Target, a bacterial YbhB/YbcL family Raf kinase inhibitor-like protein: METLTISSPGFSHGEAIPSRHTCDGDDTSPAIVIAKVPQATQSLALVMDDPDAPMGDWVHWVVWNIPPQTREIPEHGLPPKAVQGKNDWHRNSYGGPCPPSGTHRYFFRVYALDTVLKLGSSTTKGDLERAMQGHVLGKGELMGTYKRR

Starting design, an 84-residue minibinder: QEELSEEEKEEFERKKKELRELAKKLKKKLKKKARDGDFDSKNVKKLLKRIEKRVDEILKDDKNLEELDEFIQFLQRFYRKLSQ

Predicted starting complex, target first:
């Protein structure tokens, strides 16, 4: 299992996510920089969630079939052929941090896969994780925080 | 052992009532979204179970006003997003 390097120009691991990526701003996805992708990779997948939410794990973003040569997922966008699944608001989109109170942690996890996935538009985090079983060549994590003011 | 003031107890009961009404409204809207085909019915069923479980847990805790308020705010925001 290889370790990918996941970063964002907008915030460092463990630091605050800029408000433009949250419900206090434009609610647009941050750019995600991906390095150390294994050579055998055929696609990348991304899951963003908040383990500190009042309901428990709350899924903010589900993406798969990101091209394996991708080194940056653009802010407020996705590379060609990437597909979005259902976040926990049942939308095929990014949903930004919006903690009702306190400081919540937001984990962006990227998986390098040895295959391209065939999944429908109703795919959730759980469905994606099941489809990835046995196909993960590497993974990486970026964590940011957010506290509403 | 922390005890709520009488004012906090009154606010707690008011917020419990608010939570019950909000959960009822949210469940109704989610069921409509599933019936209309906007949301997958299996995913809605799972979400409704999560909501019910969390509501039950919060309503049994007579002393954590902060947790109750946080959950109400979370559900209010979710309800607003469903209306967009």
């Amino acid at each position: 299992m290889e370790t990918l390097t996941i970063s964002s120009p907008g915030f460092s691991h463990g630091e605050a996510i800029p408000s433009r990526h949250t419900c206090d701003g434009d609610d647009t996805s941050p750019a995600i920089v991906i390095a150390k992708v294994p050579q055998a990779t055929q696609s990348l997948a991304l899951v963003m969630d908040d383990p500190d939410a009042p309901m428990g794990d709350w899924v903010h973003w589900v993406v798969w079939n990101i091209p394996p040569q991708t080194r940056e997922i653009p802010e407020h966008g996705l590379p060609p052929k990437a597909v979005q699944g259902k976040n926990d608001w049942h939308r095929n989109s990014y949903g930004g941090p919006c903690p009702p109170s306190g400081t919540h942690r937001y984990f962006f996890r990227v998986y390098a896969l040895d295959t391209v996935l065939k999944l429908g538009s109703s795919t959730t985090k759980g469905d994606l994780e099941r489809a990835m079983q046995g196909h993960v060549l590497g993974k990486g994590e970026l964590m940011g925080t957010y506290k509403r003011r | 052992q922390e005890e709520l003031s009488e004012e906090e107890k009154e606010e707690f009961e008011r917020k419990k009532k608010e939570l019950r009404e909000l959960a009822k409204k949210l469940k109704k809207k989610l069921k409509k979204k599933a019936r209309d085909g906007d949301f997958d019915s299996k995913n809605v069923k799972k979400l409704l179970k999560r909501i019910e479980k969390r509501v039950d847990e919060i309503l049994k805790d007579d002393k954590n006003l902060e947790e109750l308020d946080e959950f109400i705010q979370f559900l209010q925001r979710f309800y607003r997003k469903l209306s967009q």

The site is mostly loops, including target A53 to D57, D88 to R91, and C98, P100 and S101, with W58 on a strand. The binder meets it with helices 2 and 3 and a loop. All structures here, and every gain, loss or tie, are computed rather than measured.

Step 1 is V44->E in helix 2, and predicted binding is reduced. The valine only grazes target H90, and the glutamate finds no lasting partner, so the added charge may bring nothing in return.

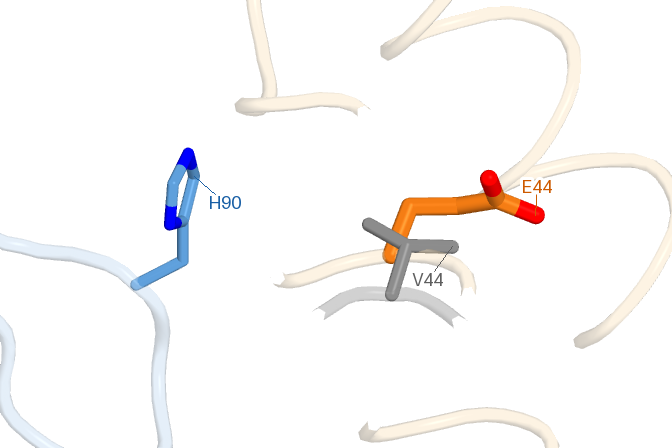
V44->E beside target H90, with the old side chain gray, the new one orange and target residues blue. In every panel, a dashed line is a polar contact in that particular model; the discussion ignores those that don't recur across predictions.

Step 2, D40->S in the binder loop, is predicted to be very harmful. The aspartate just brushes target S122, yet with serine the binder cannot be placed reliably. So faint a contact does not explain the loss.

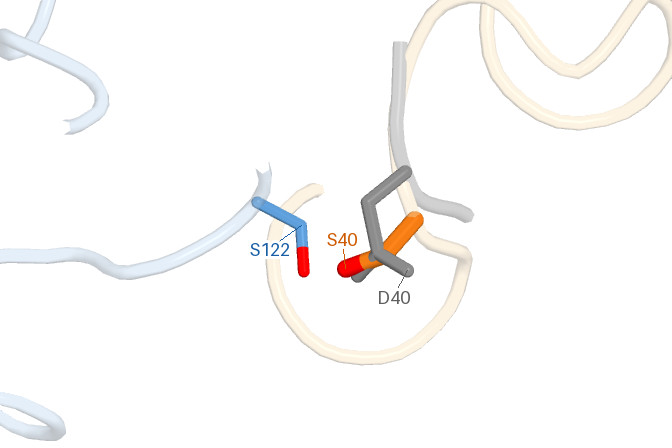
D40->S beside target S122.

In step 3, R77->W in helix 3 is inferior by the score. The arginine lies against target C98, near the like charge of target R148. Tryptophan removes that charge, keeps C98 and reaches target W89, while binder K81 gains a salt bridge to target D27. These apparently favorable changes leave the result unexplained.

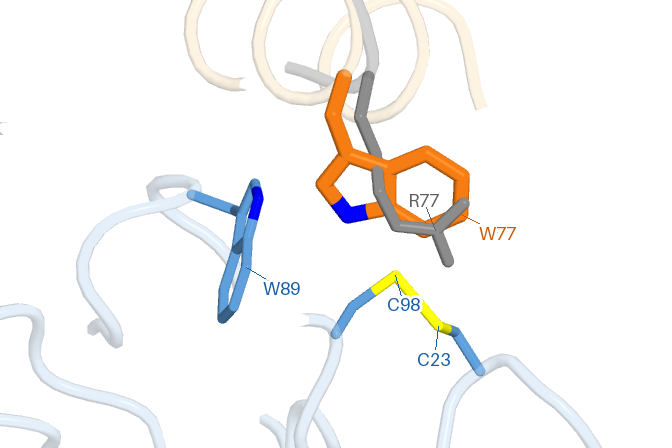
R77->W with target C23, W89 and C98.

Step 4 makes F74->L in helix 3, which reduces predicted binding. The phenyl ring covers target P54, M55, W58 and P100. With leucine the binder sits differently, and this position touches target W58 and D88. A broad ring is probably needed to span the nonpolar patch.

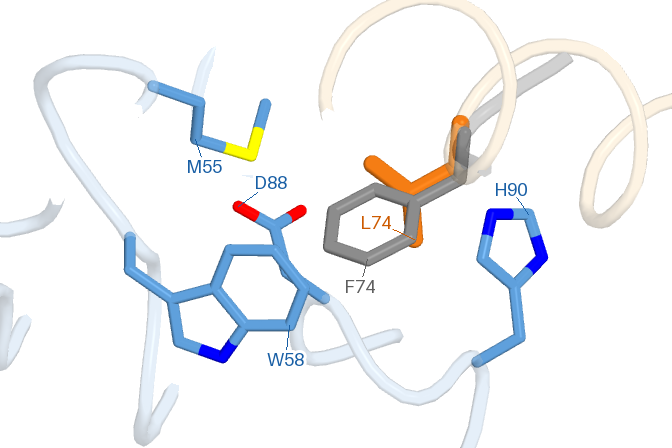
F74->L with target M55, W58, D88 and H90, the old binder laid onto the new pose.

R50->K in helix 2, step 5, is predicted to be harmful. Arginine rests on target W58, forms a salt bridge with D88 and hydrogen-bonds to the D57 backbone. Lysine keeps only the last of these and leans on target M55, while binder N43 gains a bond to the target S122 backbone. The flat, branched guanidinium seems better at serving several partners at once.

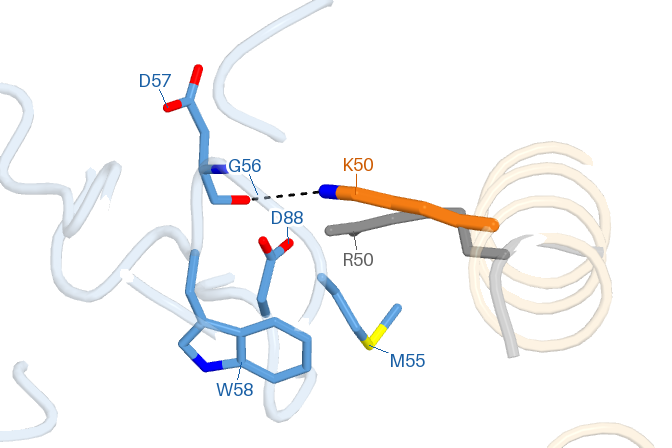
R50->K with target M55, D57, W58 and D88.

With E70->Y in helix 3, step 6, predicted binding is sharply reduced. The glutamate lies against target P54 and P100 and hydrogen-bonds to S101. The tyrosine variant has no dependable placement, perhaps because a rigid ring fits poorly beside the prolines.

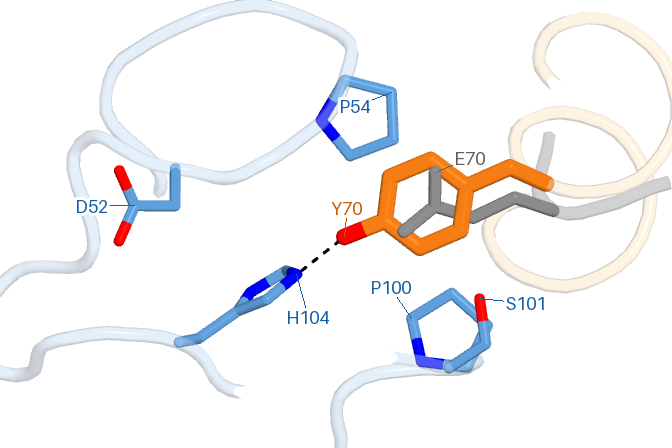
E70->Y with target P54, P100 and S101.

Step 7, N43->A in helix 2, is far inferior by the score. The asparagine makes only glancing contact with target H90, S122 and T124, but with alanine no convincing complex emerges. Its polar amide may matter more than those contacts suggest.

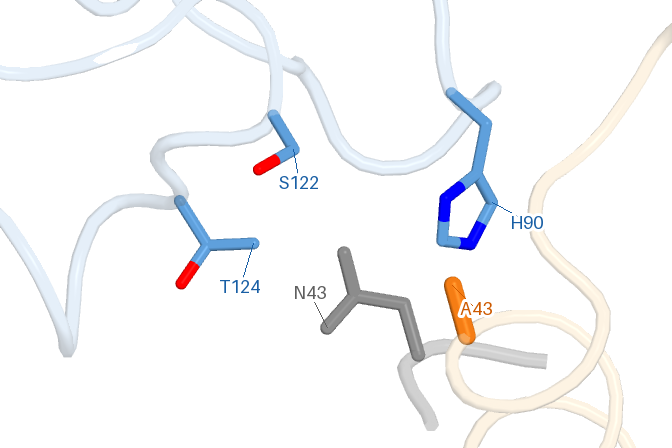
N43->A with target H90, S122 and T124.

Step 8 is F71->L in helix 3, and predicted binding is greatly improved. Both side chains contact target P54 and M55, so the differences lie elsewhere. Binder D40 settles against target S122, binder N43 bonds to the S122 backbone, and binder Q73 reaches target P100. Binder I51 leaves target M55, binder E70 leaves target P54, and binder R77 is no longer close to target R148. The smaller side chain plausibly lets the whole binder seat better. This becomes the running best.

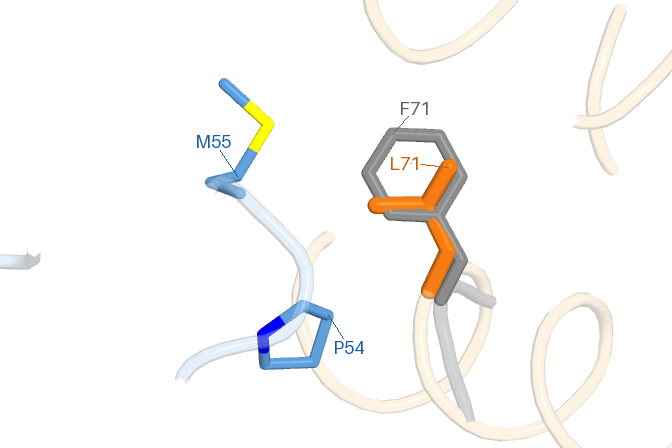
F71->L with target P54 and M55.

Step 9 adds L47->Q in helix 2 and is superior by the score. Leucine lies against target W58 and H90. Glutamine gives up W58 but stays on H90, hydrogen-bonding to it and to the target D88 backbone, so an amide appears to suit this polar edge. Binder I51 regains target M55, though binder R50 leaves target W58 and binder R77 again nears target R148. The running best now carries F71->L/L47->Q.

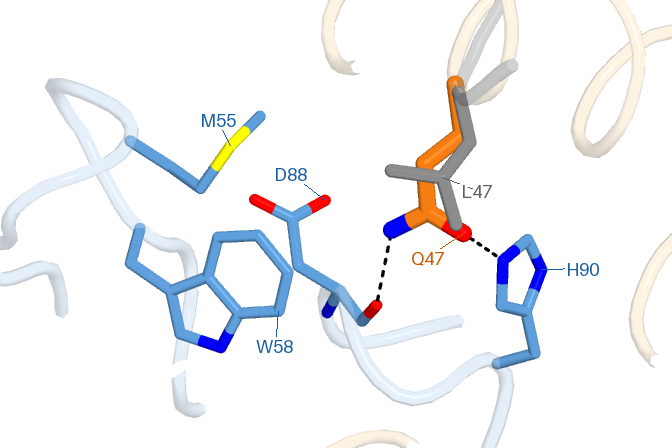
L47->Q with target M55, W58, D88 and H90.

In step 10, I51->R in helix 2 is predicted to be very harmful. Isoleucine sits against target M55, and the arginine variant finds no trustworthy pose. A long, charged side chain is probably hard to accommodate next to that methionine.

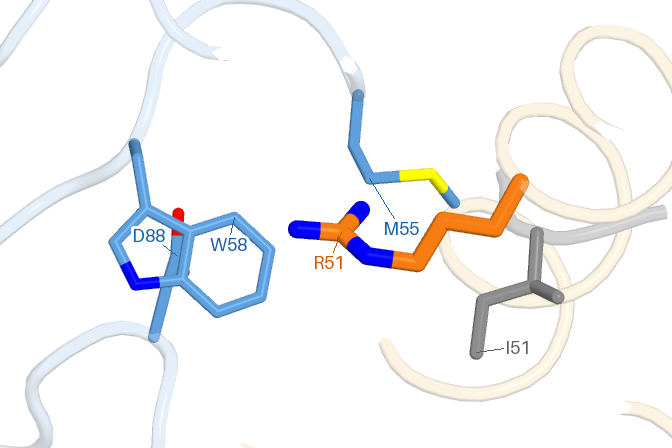
I51->R with target M55, W58 and D88.

Predicted binding drops steeply with F74->H, step 11. In the running best, the phenylalanine spans target A53, P54, M55, W58 and P100, and histidine retains just P54 and W58. Binder Q47 loses its hydrogen bond to target H90, while binder K81 pairs with target D27. As with leucine, the smaller replacement seems unable to cover the patch.

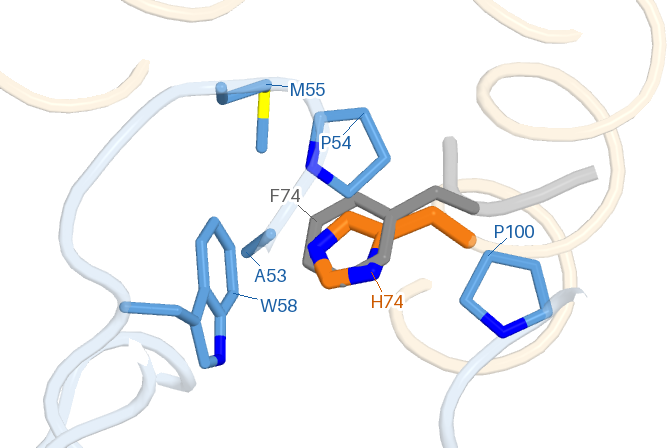
F74->H with target A53, P54, M55, W58 and P100.

Step 12, L75->A in helix 3, is much inferior by the score. The leucine is one of several binder side chains around target M55, and without it the docking is uncertain. A methyl group likely leaves a gap there, though it could also loosen the binder's own core.

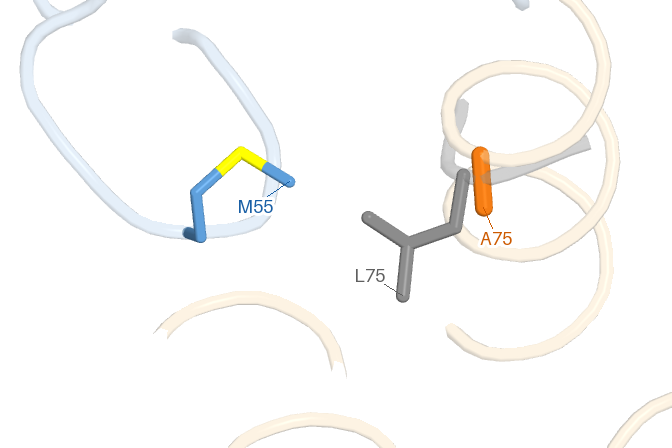
L75->A with target M55.

Step 13 tries E70->K, and predicted binding is essentially unchanged. The hydrogen bond to target S101 gives way to contact with target P54, and binder K81 bridges to target D27. Taken with the tyrosine result, this suggests that the position accepts a flexible side chain of either charge. The running best keeps E70.

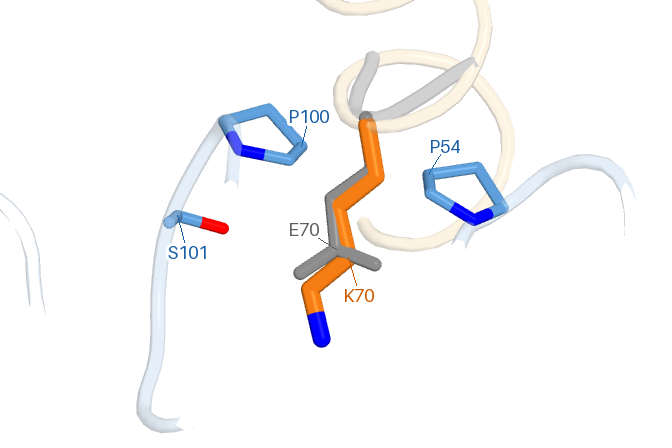
E70->K with target P54, P100 and S101.

R54->Q in helix 2, step 14, strongly reduces predicted binding. Glutamine preserves both the hydrogen bond to the target P54 backbone and the contact with M55, but its neighbors shift. Binder Q47 trades its bond to target H90 for one to D88, binder R50 loses the target M55 backbone, and binder L71 loses target P54. New contacts from binder R77 to target P100 and binder K81 to target D27 do not compensate. Arginine's length or charge may help hold the arrangement together.

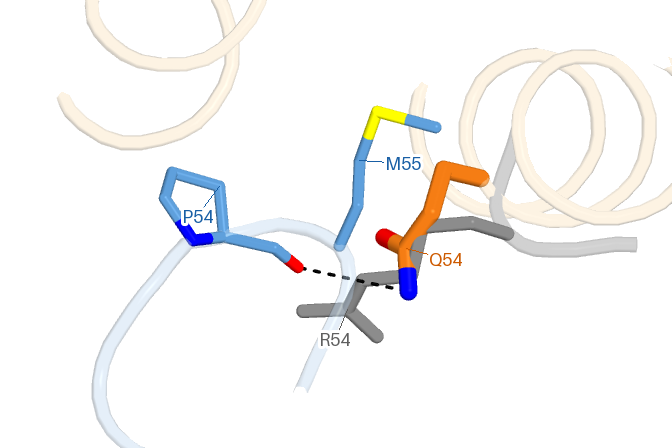
R54->Q with target P54 and M55.

Step 15 is I51->F, predicted to be highly harmful. The ring touches target M55 just as isoleucine does, so the contacts offer no clear cause. Since arginine also fares badly here, limited room is a reasonable inference.

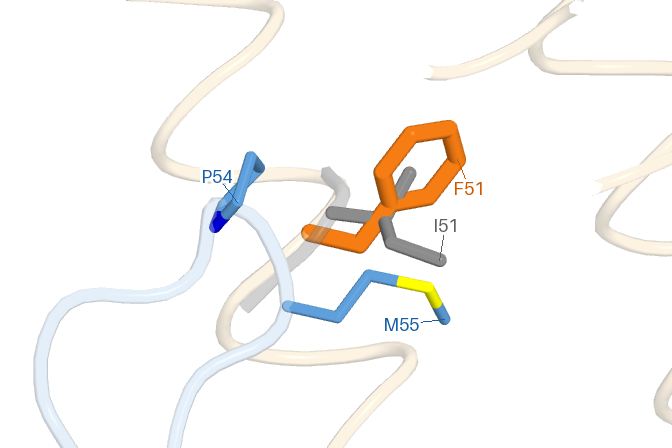
I51->F with target P54 and M55, the old binder laid onto the new pose.

In step 16, N43->E is inferior by the score. The asparagine's hydrogen bond to the target S122 backbone disappears, and the glutamate lies against target T124, near the like charge of D127. Binder D40 leaves target S122, while binder R50 returns to target W58. Neither glutamate nor alanine can donate a side-chain hydrogen bond, which may account for both results.

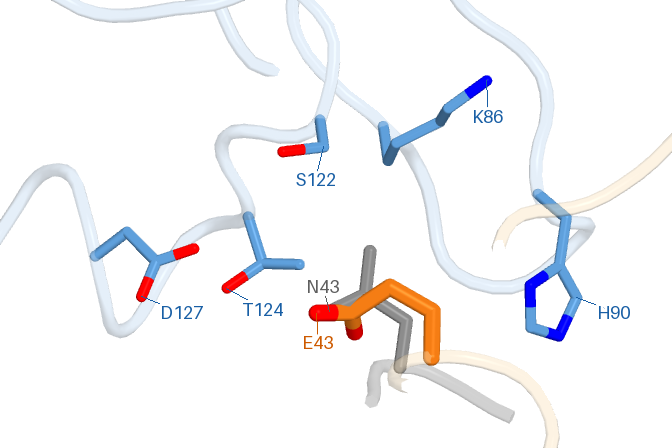
N43->E with target H90, S122, T124 and D127.

The best design overall carries F71->L/L47->Q. It is far superior to the start by the score, and its interface is predicted with confidence.

Final design: QEELSEEEKEEFERKKKELRELAKKLKKKLKKKARDGDFDSKNVKKQLKRIEKRVDEILKDDKNLEELDELIQFLQRFYRKLSQ

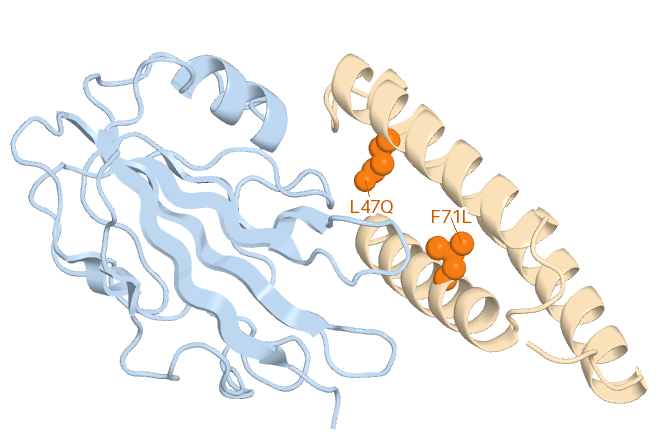
The final complex, with the target pale blue, the binder pale orange and the side chains at 47 and 71 as orange spheres.

The predictions favor a closely fitted nonpolar center over target P54, M55 and W58. On the binder, that means a full phenyl ring at 74, leucine rather than phenylalanine at 71, isoleucine at 51 and leucine at 75. Binder F39, F78 and K81 add contacts around target W89 and H90, but are never varied.

Around that center, they favor specific polar binder residues: Q47 for target H90 and the D88 backbone, R50 for target D88 and the M55 and D57 backbone, R54 for the target P54 backbone, and N43 and D40 beside target S122. Binder position 70 takes glutamate or lysine.

They disfavor bulkier side chains at binder 51, smaller ones at 74 or 75, tyrosine at 70, tryptophan at 77, glutamate at 43 or 44, and the shorter replacements tried for arginines 50 and 54. An extra contact is not enough in itself: the salt bridge from binder K81 to target D27 appears repeatedly, never with improved predicted binding.